The target is a response regulator receiver domain-containing protein from Algoriphagus: MKTYTFLLIEDNEGDVLLMSEALEESGIPFRLIGLQTGQEAIDKINQFDQSELPDLVILDINLPVKNGFEVMREIRNNPKTAALPVMILSTSSNQEDRRKAGQFQPKLFYTKPSDFGEFPALVEAIVSILPKELEK

The starting design is a 74-residue minibinder: HNLSPEERGERAFRRYMDRAHILLKRLLAELKARFEEAQRKRGDYGEEEFKEIEDKFLRQKERTEEPIAQIEAN

Here is the predicted structure of the unmutated complex.
């Protein structure tokens, strides 16, 4: 069974913890790499070699300092990462953010739960967009 | 032991809730300890650097306390 690698870019350690616990309860084998800042994310993106790419980037667009749209731009501009699946989390569902996010072709735009009890539903959405077969 | 899909979902959610409660309380204690250490070492930081440490702590503390309170209210 494939172990999925997720790159989670999220500044709140509690939300990383809740995501990790919800993923554990989903039963999929996973490894979660957490980064807290847009700059850490950009540095990581520029350091990946082809064999180290995550299966999914989960990106909170509401990051302090260097916002998530800047991170998305870096992902899409780097040839090694340009095709990576990205799921965008936003604290709001306003149309401007959806429009801006859509320009980068995310796999999913998801409104971040305000209630911790909704993280399992977020994980169900993550599982629904994962590739079912290993890359060849 | 022959649980329905609904009963399995309820058990999984309860396990998530119980684990989240324990781990969030540990995280809150850890966040407080980190900030207390930074306060003890206040002189090692410039004004702007310490302000960023404090702002990060307050944001994380609030976001950690909220779900703990929600769980304990039940």

The target site has a hydrophobic patch formed by L17, L18, F116 and P120, bordered by the acidic residues E13, D15, E21 and E25. The binder covers it with two helices. The first lays F13, Y16, M17, L23, L24 and L27 across the patch, while the second runs from target D11 and N12 toward F116.

All structures and outcomes here are computed rather than measured, with each mutation judged by a prediction of the interface. Each design is made from, and compared with, the best one so far, called the template.

The first mutation is R63F, in the binder's second helix. R63 rests against target N12 and forms a salt bridge with D15, though it also lies near the positive charge of K112. The design ranks lower, and the template keeps its arginine. Phenylalanine still meets N12 but cannot pair with D15, which suggests that the salt bridge is worth more than relief from the nearby like charge.

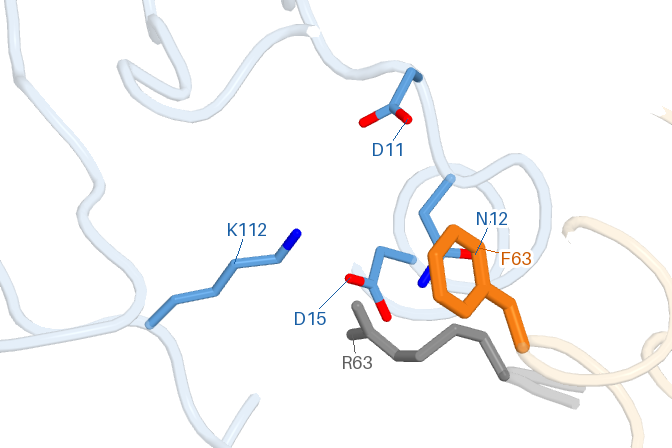
R63F beside target D11, N12, D15 and K112, with the old side chain in gray, the new one in orange and target residues in blue. Throughout, dashed lines are the polar contacts of just the one model drawn; only those that persist from model to model count as bonds in the text.

Y16P changes a first-helix residue that lies against target L18, E21, A22, F116 and P120 and hydrogen-bonds to the backbone of F116. The modelled interface deteriorates sharply, so Y16 stays. Proline only grazes target E25 and F116. Binder A20 gains contact with F116, but binder F13 and R15 lose packing of their own. Removing the large ring probably empties a central part of the interface, and proline, which lacks a backbone NH, may also distort the helix.

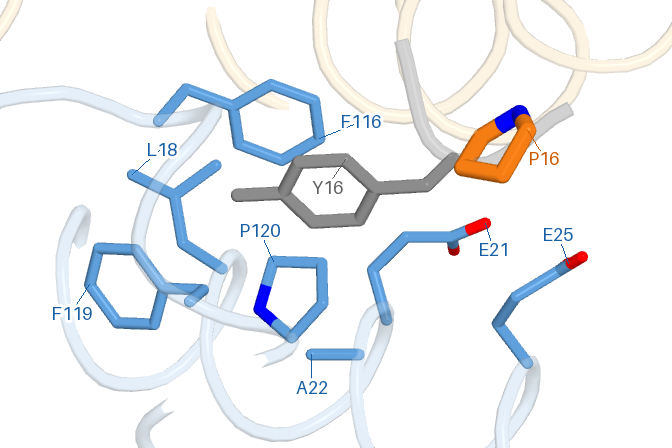
Y16P with target L18, E21, A22, E25, F116, F119 and P120.

In the second helix, R59L replaces an arginine that only brushes target D11. The ranking is essentially unchanged, and the mutation is not adopted. Leucine finds no lasting partner on the target, and binder R63 no longer sits close to target K112. Position 59 seems to contribute little in this template.

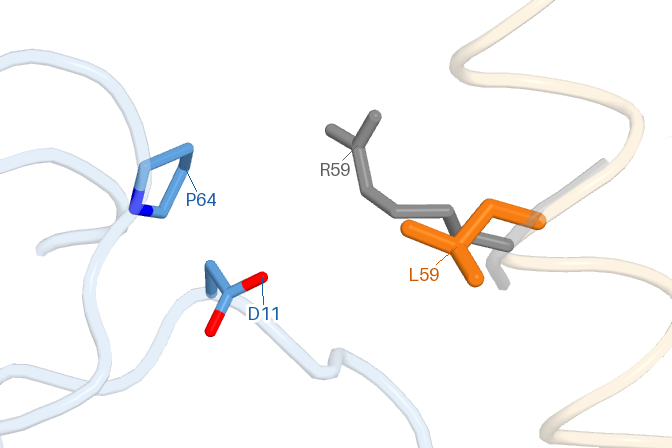
R59L near target D11 and P64.

L27M exchanges one hydrophobic side chain for another in the first helix, where leucine lies against target E13 and L17. The result is expected to be a much weaker binder and is set aside. Methionine keeps both contacts and adds target G14, while binder Q70 loses its packing against target F116. These changes hardly explain so large a drop, although the longer, more flexible chain may fit the space less well.

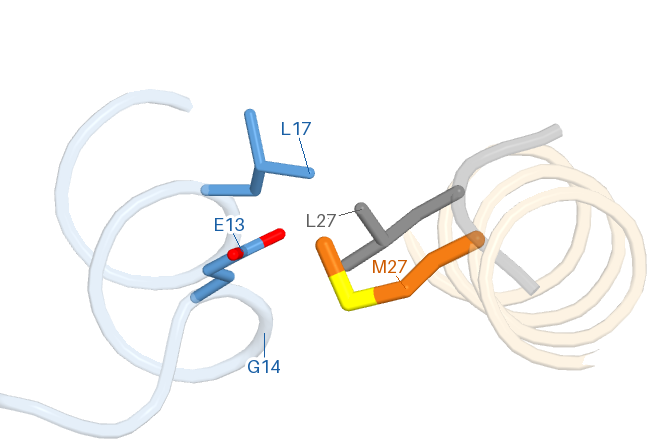
L27M against target E13, G14 and L17.

Farther along the same helix, R34A shortens an arginine that forms a salt bridge with target E13. This design ranks below the template, which retains R34. Alanine makes no stable contact with the target, so the likely cost is the lost charge pair at the acidic edge of the site.

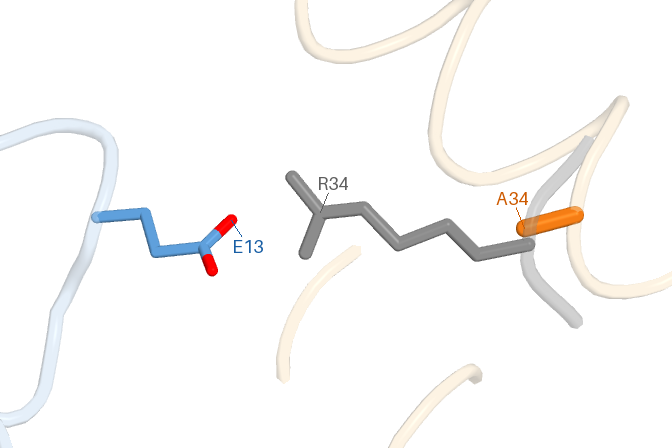
R34A and target E13.

A12H places a larger, polar side chain in the first helix, where alanine scarcely reaches target E25. The modelled interface is neither better nor worse, and A12 remains. Histidine does form a hydrogen bond to E25. At the rim of an interface, such a bond may do little more than replace those that both groups make with water.

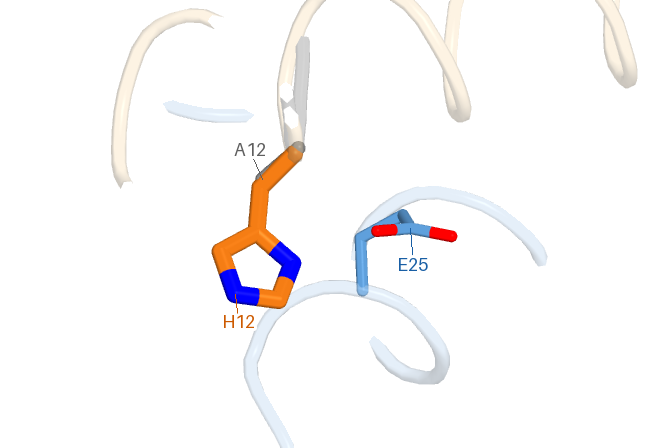
A12H beside target E25.

N74Q adds a methylene group to the binder's C-terminal residue, which has no consistent contact with the target. The modelled interface improves, and this design becomes the template. Glutamine lightly touches target F116, and binder Q70 gains a hydrogen bond to the F116 backbone, while binder L24 loses its packing against target L18. The benefit may come from a better seating of the end of the second helix around F116, since the direct contact is slight.

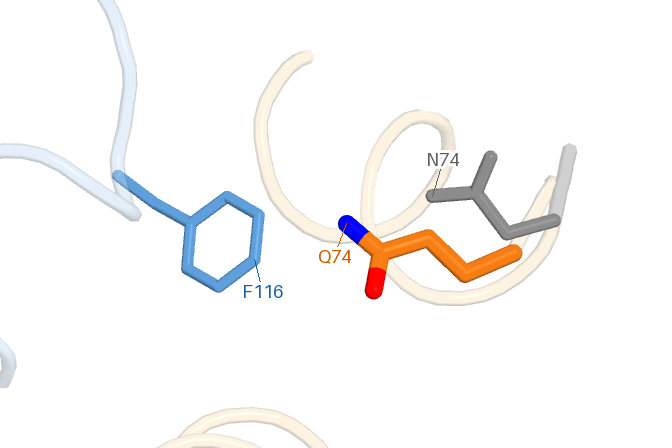
N74Q next to target F116.

On the template carrying Q74, L27I substitutes an isomer for the leucine that meets target E13 and L17. The design ranks far lower and is discarded. The prediction cannot place this binder reliably, so there are no new contacts to interpret. Isoleucine branches closer to the backbone and is less favorable in a helix. Taken with L27M, the result suggests that this position depends on the shape of leucine as well as its hydrophobicity.

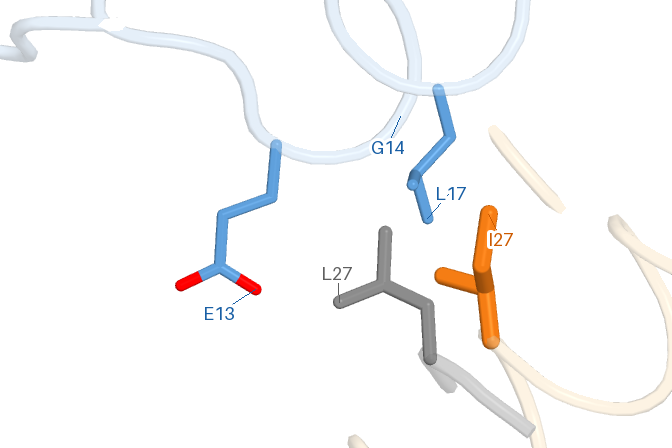
L27I with target E13, G14 and L17.

A20L enlarges a first-helix residue that makes only glancing contact with target L18. A much weaker binder is predicted, and the template keeps A20. Leucine presses against target L18, E21 and F116, and binder Y16 now reaches target E25. However, binder F13 leaves target P120, and binder R15 loses both its packing and its salt bridge with E25. The extra bulk probably acts as a wedge, making its own contacts at the expense of its neighbors'.

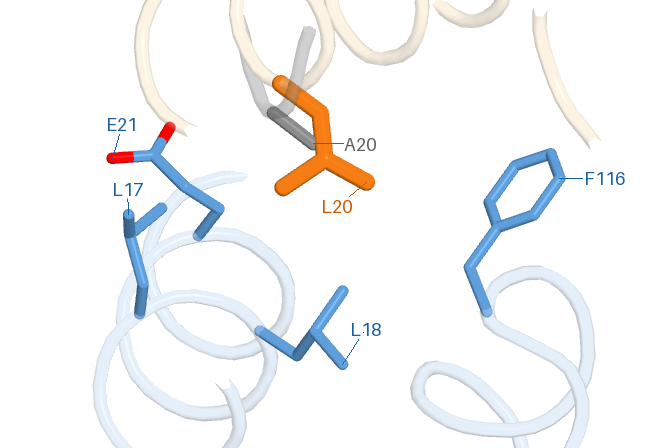
A20L among target L17, L18, E21 and F116.

G46S falls in the loop between the binder's helices, where glycine has no regular contact with the target. The design ranks higher, so S46 joins Q74 in the template. Serine does not engage the target either, and the contacts offer no explanation. One possibility is that a less flexible loop helps to hold the helices in position.

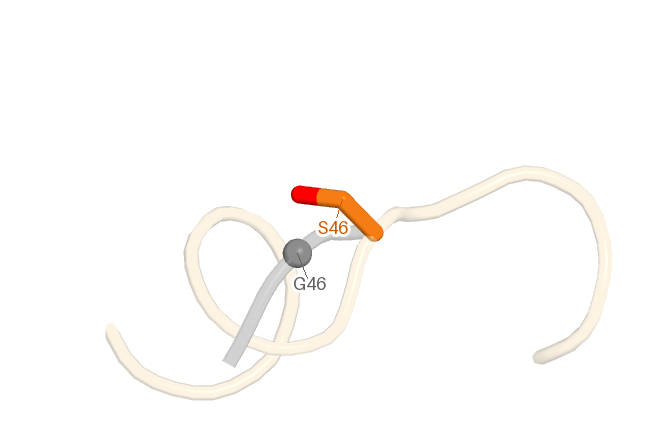
G46S, with no target residue close enough to be drawn.

Q74W puts a large aromatic ring at the C terminus, where glutamine in the current template rests on target F116. The ranking holds level, and Q74 is retained. Tryptophan lies against the same residue and finds no further partner, so its extra surface apparently adds little.

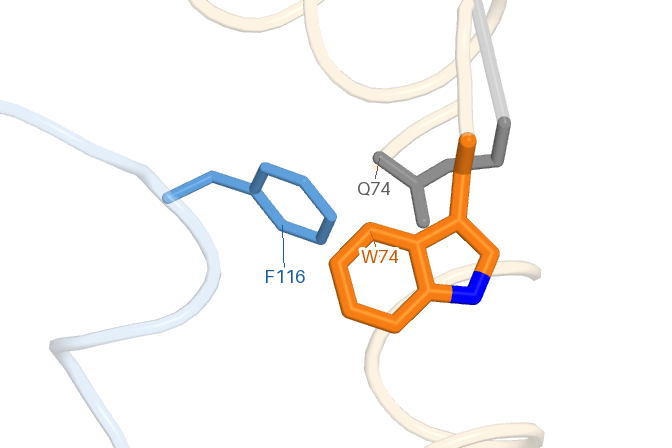
Q74W beside target F116.

P67F changes a second-helix proline that, in this template, just brushes target L18 and F116. The design is expected to be a stronger binder, and F67 is carried forward. The ring fits against target D15, L18, D115, F116 and F119. Binder L24 regains target L18, and binder R63 adds packing with target D15 and a hydrogen bond to the P113 backbone, although binder Q60 loses its bond to the backbone of target D11. The gain could reflect the new packing, the removal of proline from a helix, or both, and this comparison alone cannot separate them.

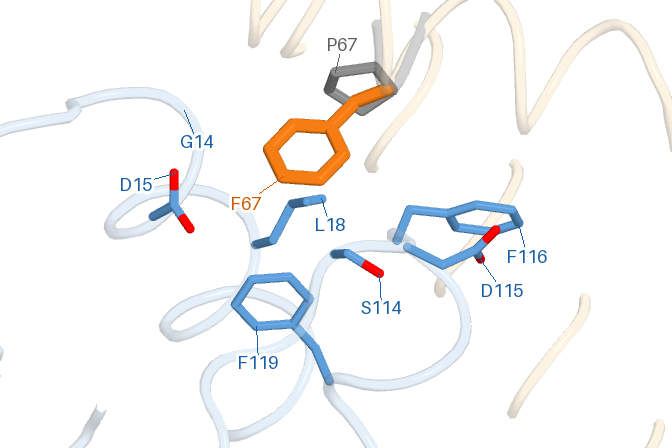
P67F with target G14, D15, L18, S114, D115, F116 and F119.

Back in the first helix, L23Y replaces a leucine that lies across target L17 and E21. The modelled interface shows no clear change, so L23 stays. Tyrosine meets the same residues, suggesting that this position has room for a ring but gains nothing from it.

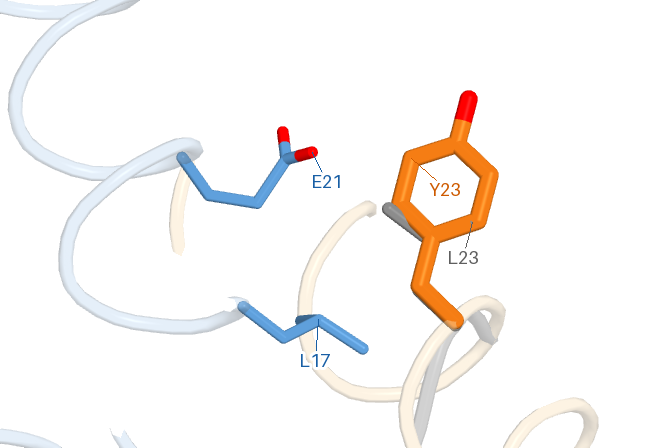
L23Y against target L17 and E21.

Q74V swaps the terminal glutamine, still resting on target F116, for a small branched side chain. The design ranks alongside the template and does not replace it. Valine also contacts F116, while binder R63 loses its packing with target D15. Glutamine, tryptophan and valine all reach F116 where asparagine does not, so making that contact may matter more than the size or polarity of the side chain.

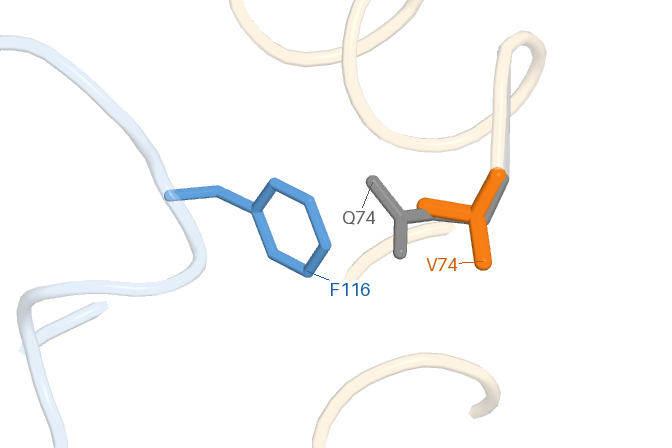
Q74V next to target F116.

A12H is now made in the template containing S46, F67 and Q74, where alanine still only skims target E25. The predicted binding is about the same, and the template is unchanged. Histidine again hydrogen-bonds to E25. A neutral result in both backgrounds supports the inference that this peripheral bond brings little net benefit.

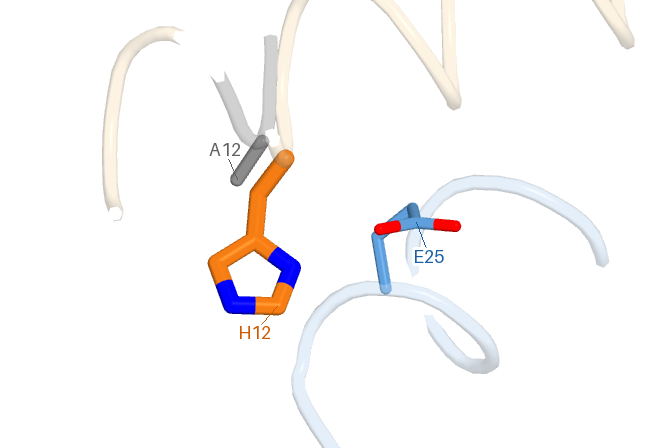
A12H and target E25.

F67S puts a small polar residue in place of the ring that contacts target D15, L18, D115, F116 and F119. The design ranks about level with the template, which keeps F67. Serine has only faint contact with target L18 and F116. Binder L24 picks up target G14, while binder R63 trades its packing with target D15 for packing and a backbone hydrogen bond at S114, and is no longer near K112. These adjustments may compensate for the missing ring, or much of the gain from P67F may come simply from removing proline.

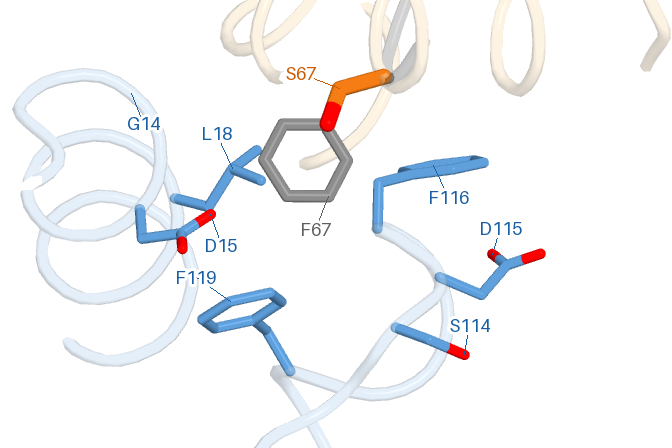
F67S with target G14, D15, L18, S114, D115, F116 and F119.

The best design overall combines G46S, P67F and N74Q. It ranks far higher than the starting design, and its interface is predicted with confidence. Its sequence is: HNLSPEERGERAFRRYMDRAHILLKRLLAELKARFEEAQRKRGDYSEEEFKEIEDKFLRQKERTEEFIAQIEAQ

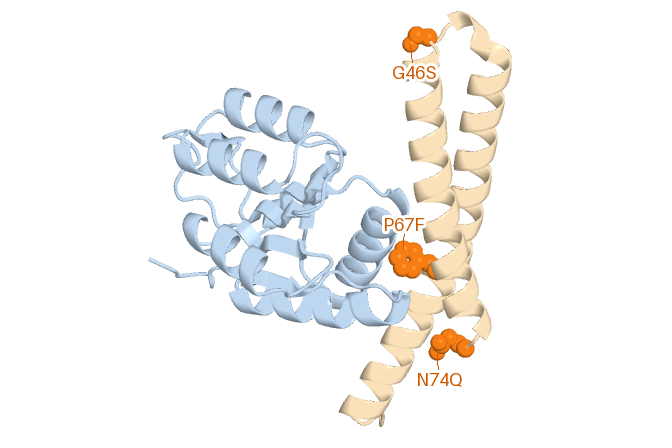
The final complex, with the target in pale blue, the binder in pale orange and the side chains changed by G46S, P67F and N74Q as orange spheres.

For this target, the predictions favor a closely fitted hydrophobic face bordered by positive charges. On the binder's first helix, they favor tyrosine at 16 to span target L18, F116 and P120, a small residue at 20, and leucine at 27 against target E13 and L17. Position 23 accepts leucine or tyrosine. Arginines at binder positions 34 and 63 pair with target E13 and D15 and are preferred to the uncharged replacements tried. Binder R15 and R19 make similar pairs with target E25 and E21, though neither is tested by mutation.

Target F116 is surrounded by binder F13, Y16, M17, F67, Q70, I71 and Q74. Within this group, phenylalanine or serine serves at 67, and glutamine, tryptophan or valine at 74. Away from the interface, serine is favored over glycine at loop position 46. The changes to avoid are proline at helical positions 16 and 67, added bulk at 20, even conservative substitutions at 27, and loss of the salt bridges to target E13 and D15.